# Tuning a nanobody against a Hyphomicrobiales phage protein

The target is a phage protein from Hyphomicrobiales, possibly a single domain of it. The site combines one face of a helix with nearby strands and loops.

Target sequence: MSAFNYARSQATALRLLTKFGRSVTLKRSVPGNGPPHNPGEPTWISYSATAAVLPASKGTIEAFDNRLEGGSLIEERLRYVLMAPQMARSSGVGPDTIEPRSGDVLEFDGVAWTVLGCTSLNPAGTPVLYPMGVRRA

Starting nanobody: QVQLVEYGGGSVQAGGYLRLSCVASGSTDTIHYMGWYRQAPGKERELVASIDVVGDAKYADSVKGRFTISRDNAKNTVYLQMNSLKPEDTAVYYCAALPLGTRRWSYWGQGTQVTVSS

The two are predicted to dock like this:
Amino acid sequence: MSAFNYARSQATALRLLTKFGRSVTLKRSVPGNGPPHNPGEPTWISYSATAAVLPASKGTIEAFDNRLEGGSLIEERLRYVLMAPQMARSSGVGPDTIEPRSGDVLEFDGVAWTVLGCTSLNPAGTPVLYPMGVRRA
Amino acid sequence: QVQLVEYGGGSVQAGGYLRLSCVASGSTDTIHYMGWYRQAPGKERELVASIDVVGDAKYADSVKGRFTISRDNAKNTVYLQMNSLKPEDTAVYYCAALPLGTRRWSYWGQGTQVTVSS
């Protein structure tokens, strides 16, 4: 079953979230308020959400980002994440919800993971899940 | 279609406690969040607490530390334990459900009255 098939059914997606889901924090950096050449320290917007976290292969992750500095991907530091689109902003100033993108940070189980990308194909409405590849340094 | 039925409302003295329950039936395998709203006379309905399928809960500031929401996925039931009740908690309490992939609380119960007298 492909990752796309998970996003096509609410009941199937909910079963995955129930069995493998956990609370996650999605974080996005916002540039500091200083002038362009010295903006200061970035601030963060944080969102609490629910996501299923699954093992990932290098091939699965290459659809999100295959340009890694200094070496090959290590599968033990990769995850495939299916995040429910409902979220709540828990800190920072920003929109009520965001769509995950490359460079965002996903935190779960006390560990921070870099979002490599998010492939959401739902031209007619809100996606059932946000699929993401994530890595840890 | 999802139907929600609330139980456990009633009258209690200030400082007391009540436990509400809400049983969901129908297409419950599509429901991501369940929650409790309340509406006092002349006021707008407000979110009291919500909980998702993995047990992550959120609370309105006015009830934090006093109310606890919990969920039994096998029974399709959500609970609201209400401790240290105040007259300001007097309201009709509504169960609500939010399907995965939607932005609106699509299903609502008929409500149960909670009255806290001083």

Numbering runs sequentially along each chain. The target's helix presents Gln10, Leu14 and Leu17, a strand supplies Thr50, and a loop offers Gln86. The nanobody meets them with its three binding loops, CDR1, CDR2 and CDR3.

All structures, and all verdicts on whether binding rises, falls or holds, are computed rather than measured. Each mutant is compared with the parent sequence, the best design up to that point.

## Leu100Trp

Q: What does Leu100Trp do in CDR3?

A: It is computed to be strongly unfavorable. Leu100 nestles against the target's Ala13, Leu14, Leu17 and Val128, while its backbone hydrogen-bonds to Gln10. The mutant cannot be placed reliably, suggesting that tryptophan is too bulky for this hydrophobic patch.

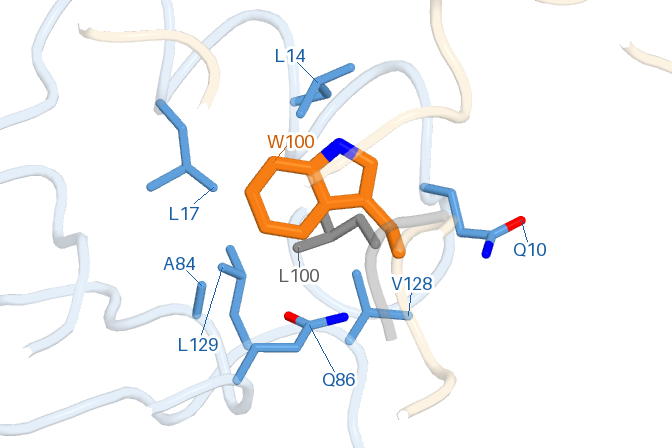
Leu100Trp overlaid on the parent's pose, with the old side chain gray, the new one orange, and target residues including Leu14, Leu17 and Val128 blue. In every panel, a dashed line is a polar contact in that particular model; the discussion ignores those that don't recur across predictions.

## His32Val

Q: How does His32Val fare in CDR1?

A: This substitution is computed to be highly unfavorable. His32 touches the target's Leu14 and hydrogen-bonds to Gln86. Valine's side chain cannot make that bond and may be too short for the space; no dependable binding mode emerges.

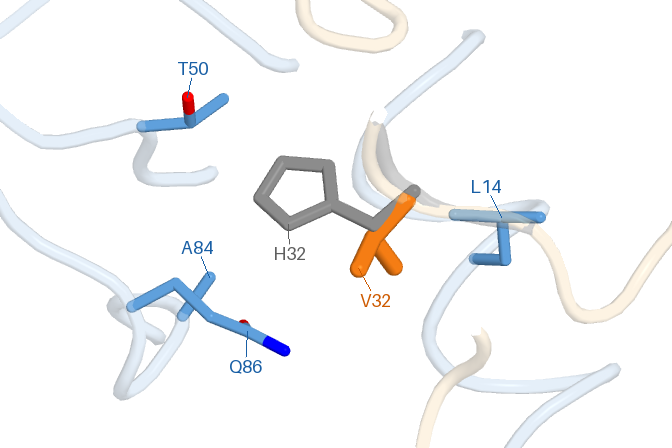
His32Val overlaid on the parent's pose, near target Leu14 and Gln86.

## Asp29Val

Q: What happens when Asp29Val removes a CDR1 charge?

A: The result is computed to be very unfavorable. Asp29 only grazes the target's Gln10, Ala11 and Leu14, so its contacts do not explain why the mutant lacks a convincing pose.

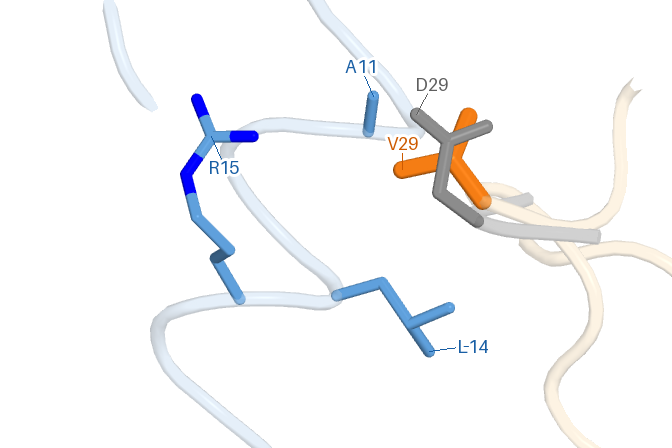
Asp29Val overlaid on the parent's pose, near target Ala11, Leu14 and Arg15.

## Pro99Glu

Q: And when Pro99Glu adds a charge to CDR3?

A: The effect is computed to be neutral, so proline stays. Both residues bond to the target's Gln86 through their backbone, which may explain the tolerance. Elsewhere, Gln86 trades a hydrogen bond with binder His32 for one with Gly101, while Thr30 and Leu100 pick up target Ala11 and Ala84, respectively.

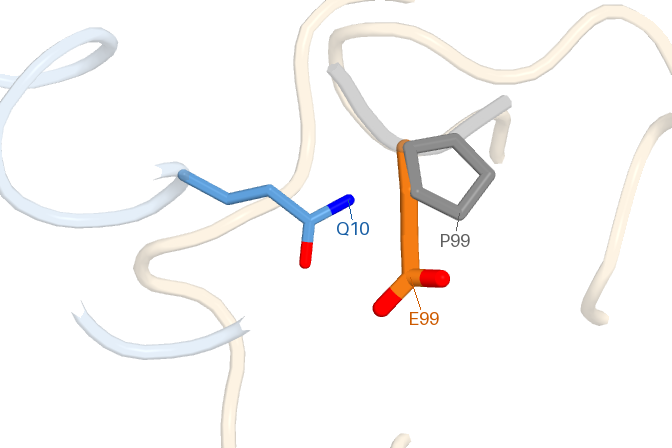
Pro99Glu beside target Gln10.

## Gly101Ala

Q: What does one extra methyl group, Gly101Ala, do to CDR3?

A: It is computed to be unfavorable. Gly101 skims the target's Pro85, Gln86 and the Thr126 to Val128 loop. With alanine the pose becomes uncertain, perhaps because this spot needs glycine's small size or backbone freedom.

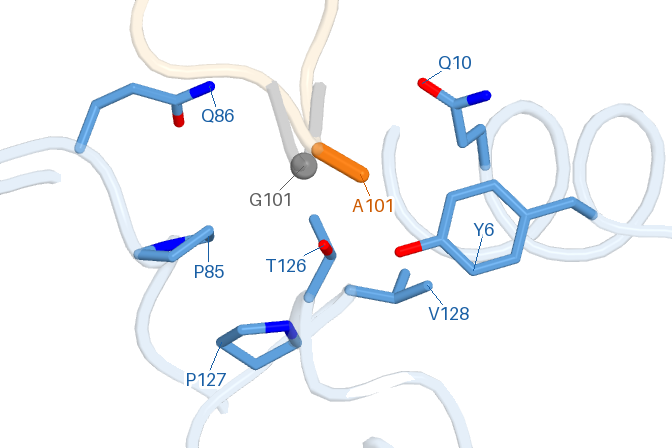
Gly101Ala among target Tyr6, Pro85, Gln86 and Val128.

## Thr30Met

Q: How does CDR1 respond to Thr30Met?

A: Methionine is computed to be strongly unfavorable in this parent sequence. Thr30 rests against the target's Gln10, whereas the longer side chain leaves the nanobody without a reliable placement. That contact alone does not explain the loss.

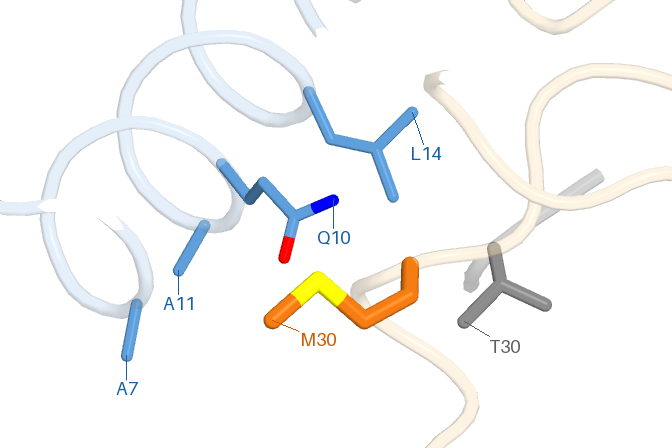
Thr30Met near target Ala7, Gln10 and Ala11.

## His32Phe

Q: What comes of exchanging rings in CDR1 with His32Phe?

A: The exchange is computed to be strongly favorable, and this mutant becomes the parent sequence. Phe32 gives up histidine's hydrogen bond but keeps target Leu14 and also packs against Leu17, Thr50, Ala84 and Gln86. A larger, nonpolar ring appears to fill the hollow between helix, strand and loop. The binder's Gly101 also gains a backbone bond to Gln86.

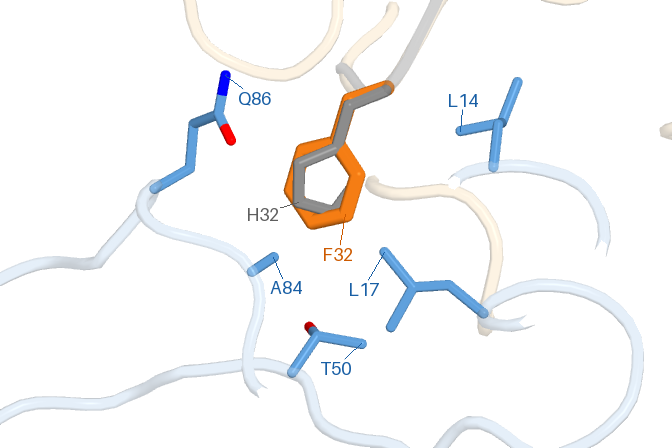
His32Phe among target Leu14, Leu17, Thr50, Ala84 and Gln86.

## Leu98Phe

Q: What about a phenylalanine in CDR3, with Leu98Phe?

A: Here the ring is computed to be unfavorable. Leucine and phenylalanine both lie against the target's Gln86, so the contacts leave the difference unexplained.

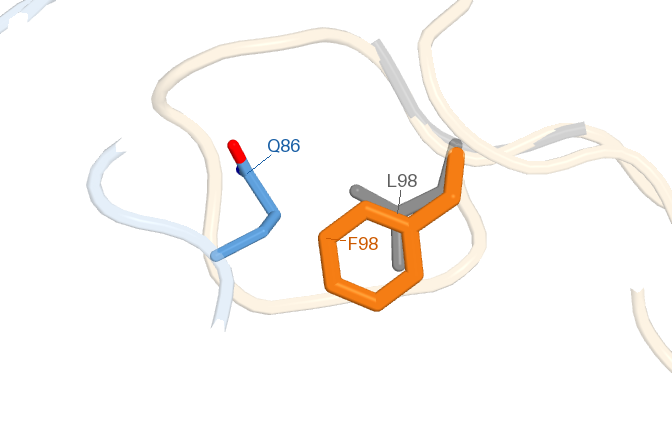
Leu98Phe beside target Gln86.

## Phe32Gln

Q: How does Phe32Gln, an amide in CDR1, compare?

A: Glutamine is computed to be highly unfavorable. Phenylalanine's packing across target Leu14, Leu17 and Ala84 gives way to an uncertain pose. Hydrogen-bonding capacity apparently cannot replace a flat ring.

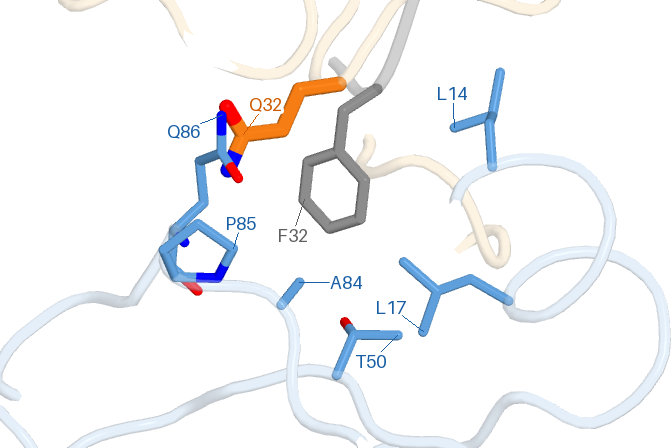
Phe32Gln overlaid on the parent's pose, near target Leu14, Leu17 and Gln86.

## Phe32Arg

Q: What does Phe32Arg do at the same position?

A: It too is computed to be very unfavorable, with no trustworthy complex. Arriving where the ring meets the target's Leu14 and Leu17, arginine would probably bury a charge among nonpolar groups.

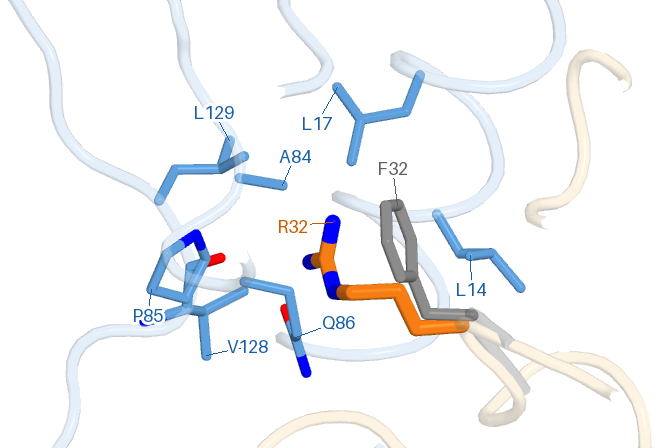
Phe32Arg overlaid on the parent's pose, near target Leu14, Leu17 and Ala84.

## Ile31Tyr

Q: Next door in CDR1, what is the effect of Ile31Tyr?

A: This mutant is computed to be strongly unfavorable. Ile31 only brushes the target's Leu14, yet tyrosine leaves no reliable pose. Isoleucine may help shape the loop, though the target contacts cannot settle this.

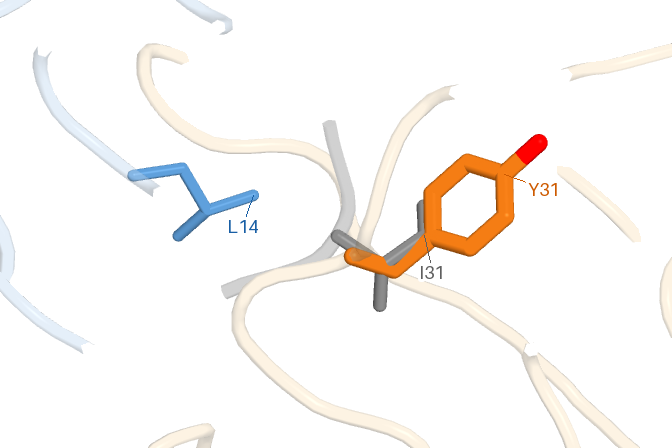
Ile31Tyr beside target Leu14.

## Leu100Asp

Q: How does CDR3 handle Leu100Asp?

A: Aspartate is computed to be highly unfavorable. Leu100 lies along the target helix at Gln10, Ala13, Leu14 and Leu17, and the mutant finds no convincing fit. Stripping water from a carboxylate against this greasy surface is likely costly.

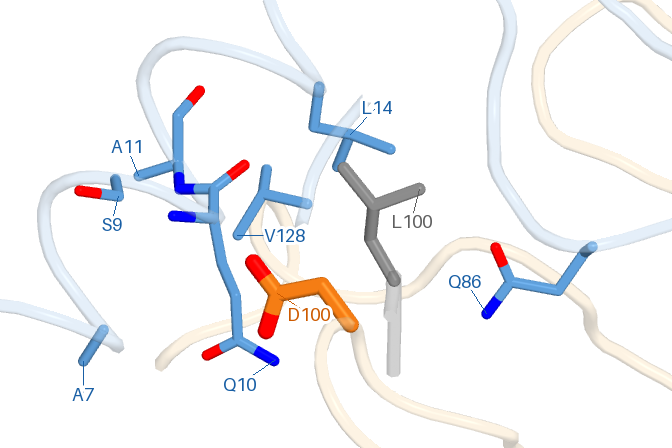
Leu100Asp overlaid on the parent's pose, near target Gln10, Leu14 and Val128.

## Leu98Thr

Q: What follows from Leu98Thr, a smaller CDR3 residue?

A: The substitution is computed to be unfavorable. Leucine packs against the target's Gln86, which threonine hardly reaches. Since phenylalanine also loses ground, leucine's particular size and shape seem to matter.

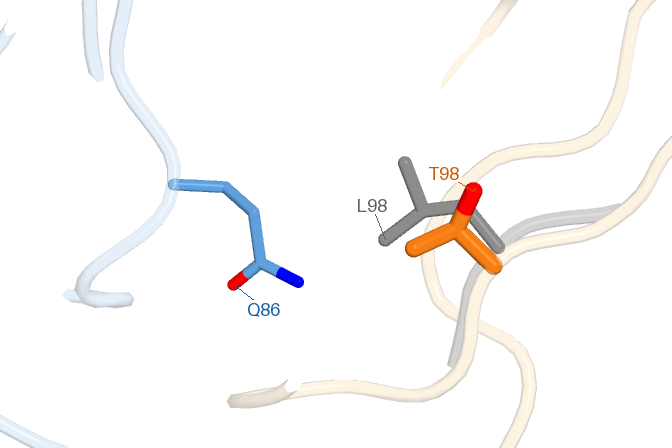
Leu98Thr beside target Gln86.

## Asp52Ser

Q: In CDR2, what does Asp52Ser do?

A: Serine is computed to be favorable and joins Phe32 in the parent sequence. Aspartate's hydrogen bond to target Thr50 fades to a light touch, and binder Val53 leaves target Leu17. However, the binder's Tyr33 and Trp105 now meet target Pro95, and its Arg103 meets Thr97. Shedding the charge may let the nanobody settle against that loop.

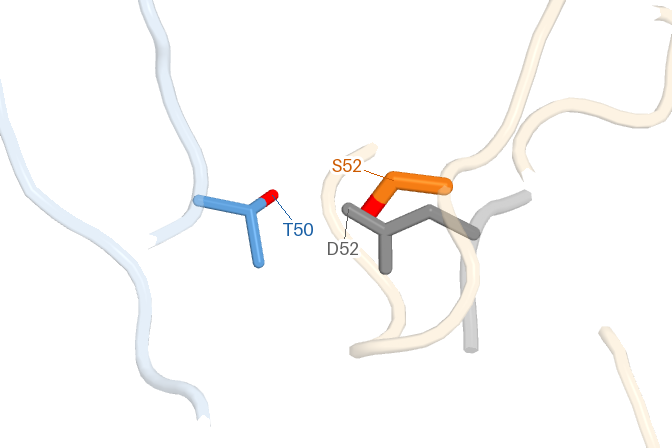
Asp52Ser beside target Thr50.

## Ser106Thr

Q: How does Ser106Thr play out in CDR3?

A: It is computed to be neutral and is not kept. Neither residue makes lasting contact with the target, which probably explains the indifference.

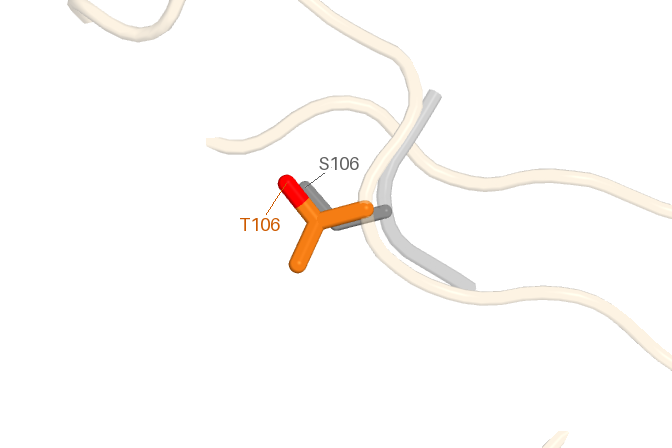
Ser106Thr, with no target residue close enough to draw.

## Ser52Pro

Q: What happens when Ser52Pro puts a proline in CDR2?

A: Proline is computed to be favorable and is carried forward. Like serine, it only grazes target Thr50, but binder Val54 shifts from target Gly21 to Thr18 and Arg22 and gains a backbone hydrogen bond to Thr50. Proline may hold the loop in a useful shape, outweighing the contacts that binder Phe32 and Tyr33 lose with Leu17 and Gln86, respectively.

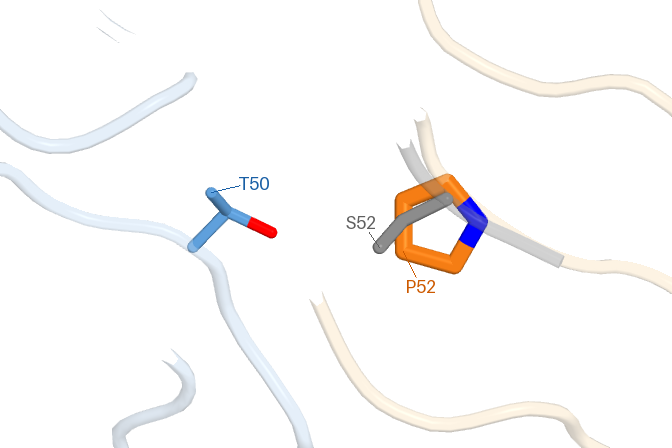
Ser52Pro beside target Thr50.

## Val54Gln

Q: What does the polar substitution Val54Gln bring to CDR2?

A: Predicted binding is essentially unchanged, so valine stays. Glutamine keeps the backbone bond to target Thr50, touches Gly21 instead of Arg22, and adds a hydrogen bond to Thr18's backbone. Binder Phe32 and Val53 regain target Leu17, and Tyr33 regains Gln86. Extra contacts need not add up to a better design.

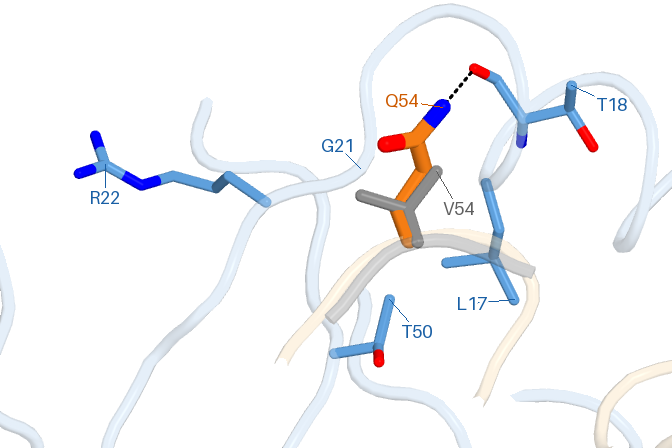
Val54Gln near target Thr18, Gly21, Arg22 and Thr50.

## Thr30Met with Phe32 and Pro52

Q: How does Thr30Met fare in the current parent sequence?

A: This time it is computed to be neutral, and threonine is retained. Either CDR1 residue rests against the target's Gln10. Perhaps the remodelled interface absorbs a change that the starting one cannot.

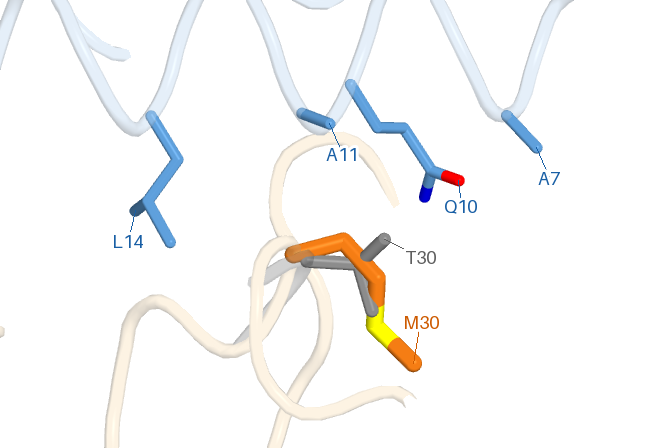
Thr30Met near target Ala7, Gln10 and Ala11.

## The resulting design

The best design carries His32Phe and Asp52Pro, the latter reached through serine. Relative to the start, the pair is computed to be strongly favorable, and the interface is predicted with confidence.

Final sequence: QVQLVEYGGGSVQAGGYLRLSCVASGSTDTIFYMGWYRQAPGKERELVASIPVVGDAKYADSVKGRFTISRDNAKNTVYLQMNSLKPEDTAVYYCAALPLGTRRWSYWGQGTQVTVSS

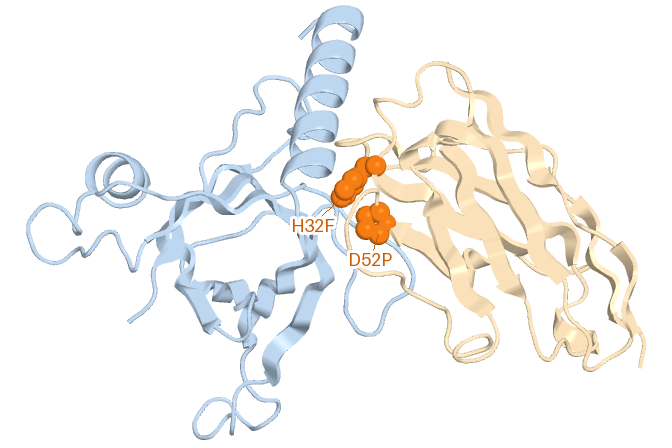
The final complex, with the target pale blue, the binder pale orange, and the substituted Phe32 and Pro52 side chains as orange spheres.

## What this target wants

The predictions favor well-fitted hydrophobic side chains around the target's Leu14 and Leu17. At binder position 32, phenylalanine does best, histidine trails, and valine, glutamine and arginine fare poorly. At position 100, leucine is preferred to bulky tryptophan or charged aspartate.

In the modelled complex, the backbone of binder Pro99, Gly101 and Thr102 holds the target's Gln86, with Leu98 alongside. Glycine is favored over alanine at 101, and leucine over phenylalanine or threonine at 98. In CDR2, proline leads at 52, apparently by positioning its neighbors.

The predictions argue against valine at binder position 29 and tyrosine at 31, even though the original residues make only light contact when tested. Positions 54, 99 and 106 each tolerate the one alternative tried, while tolerance of methionine at 30 depends on the rest of the binder.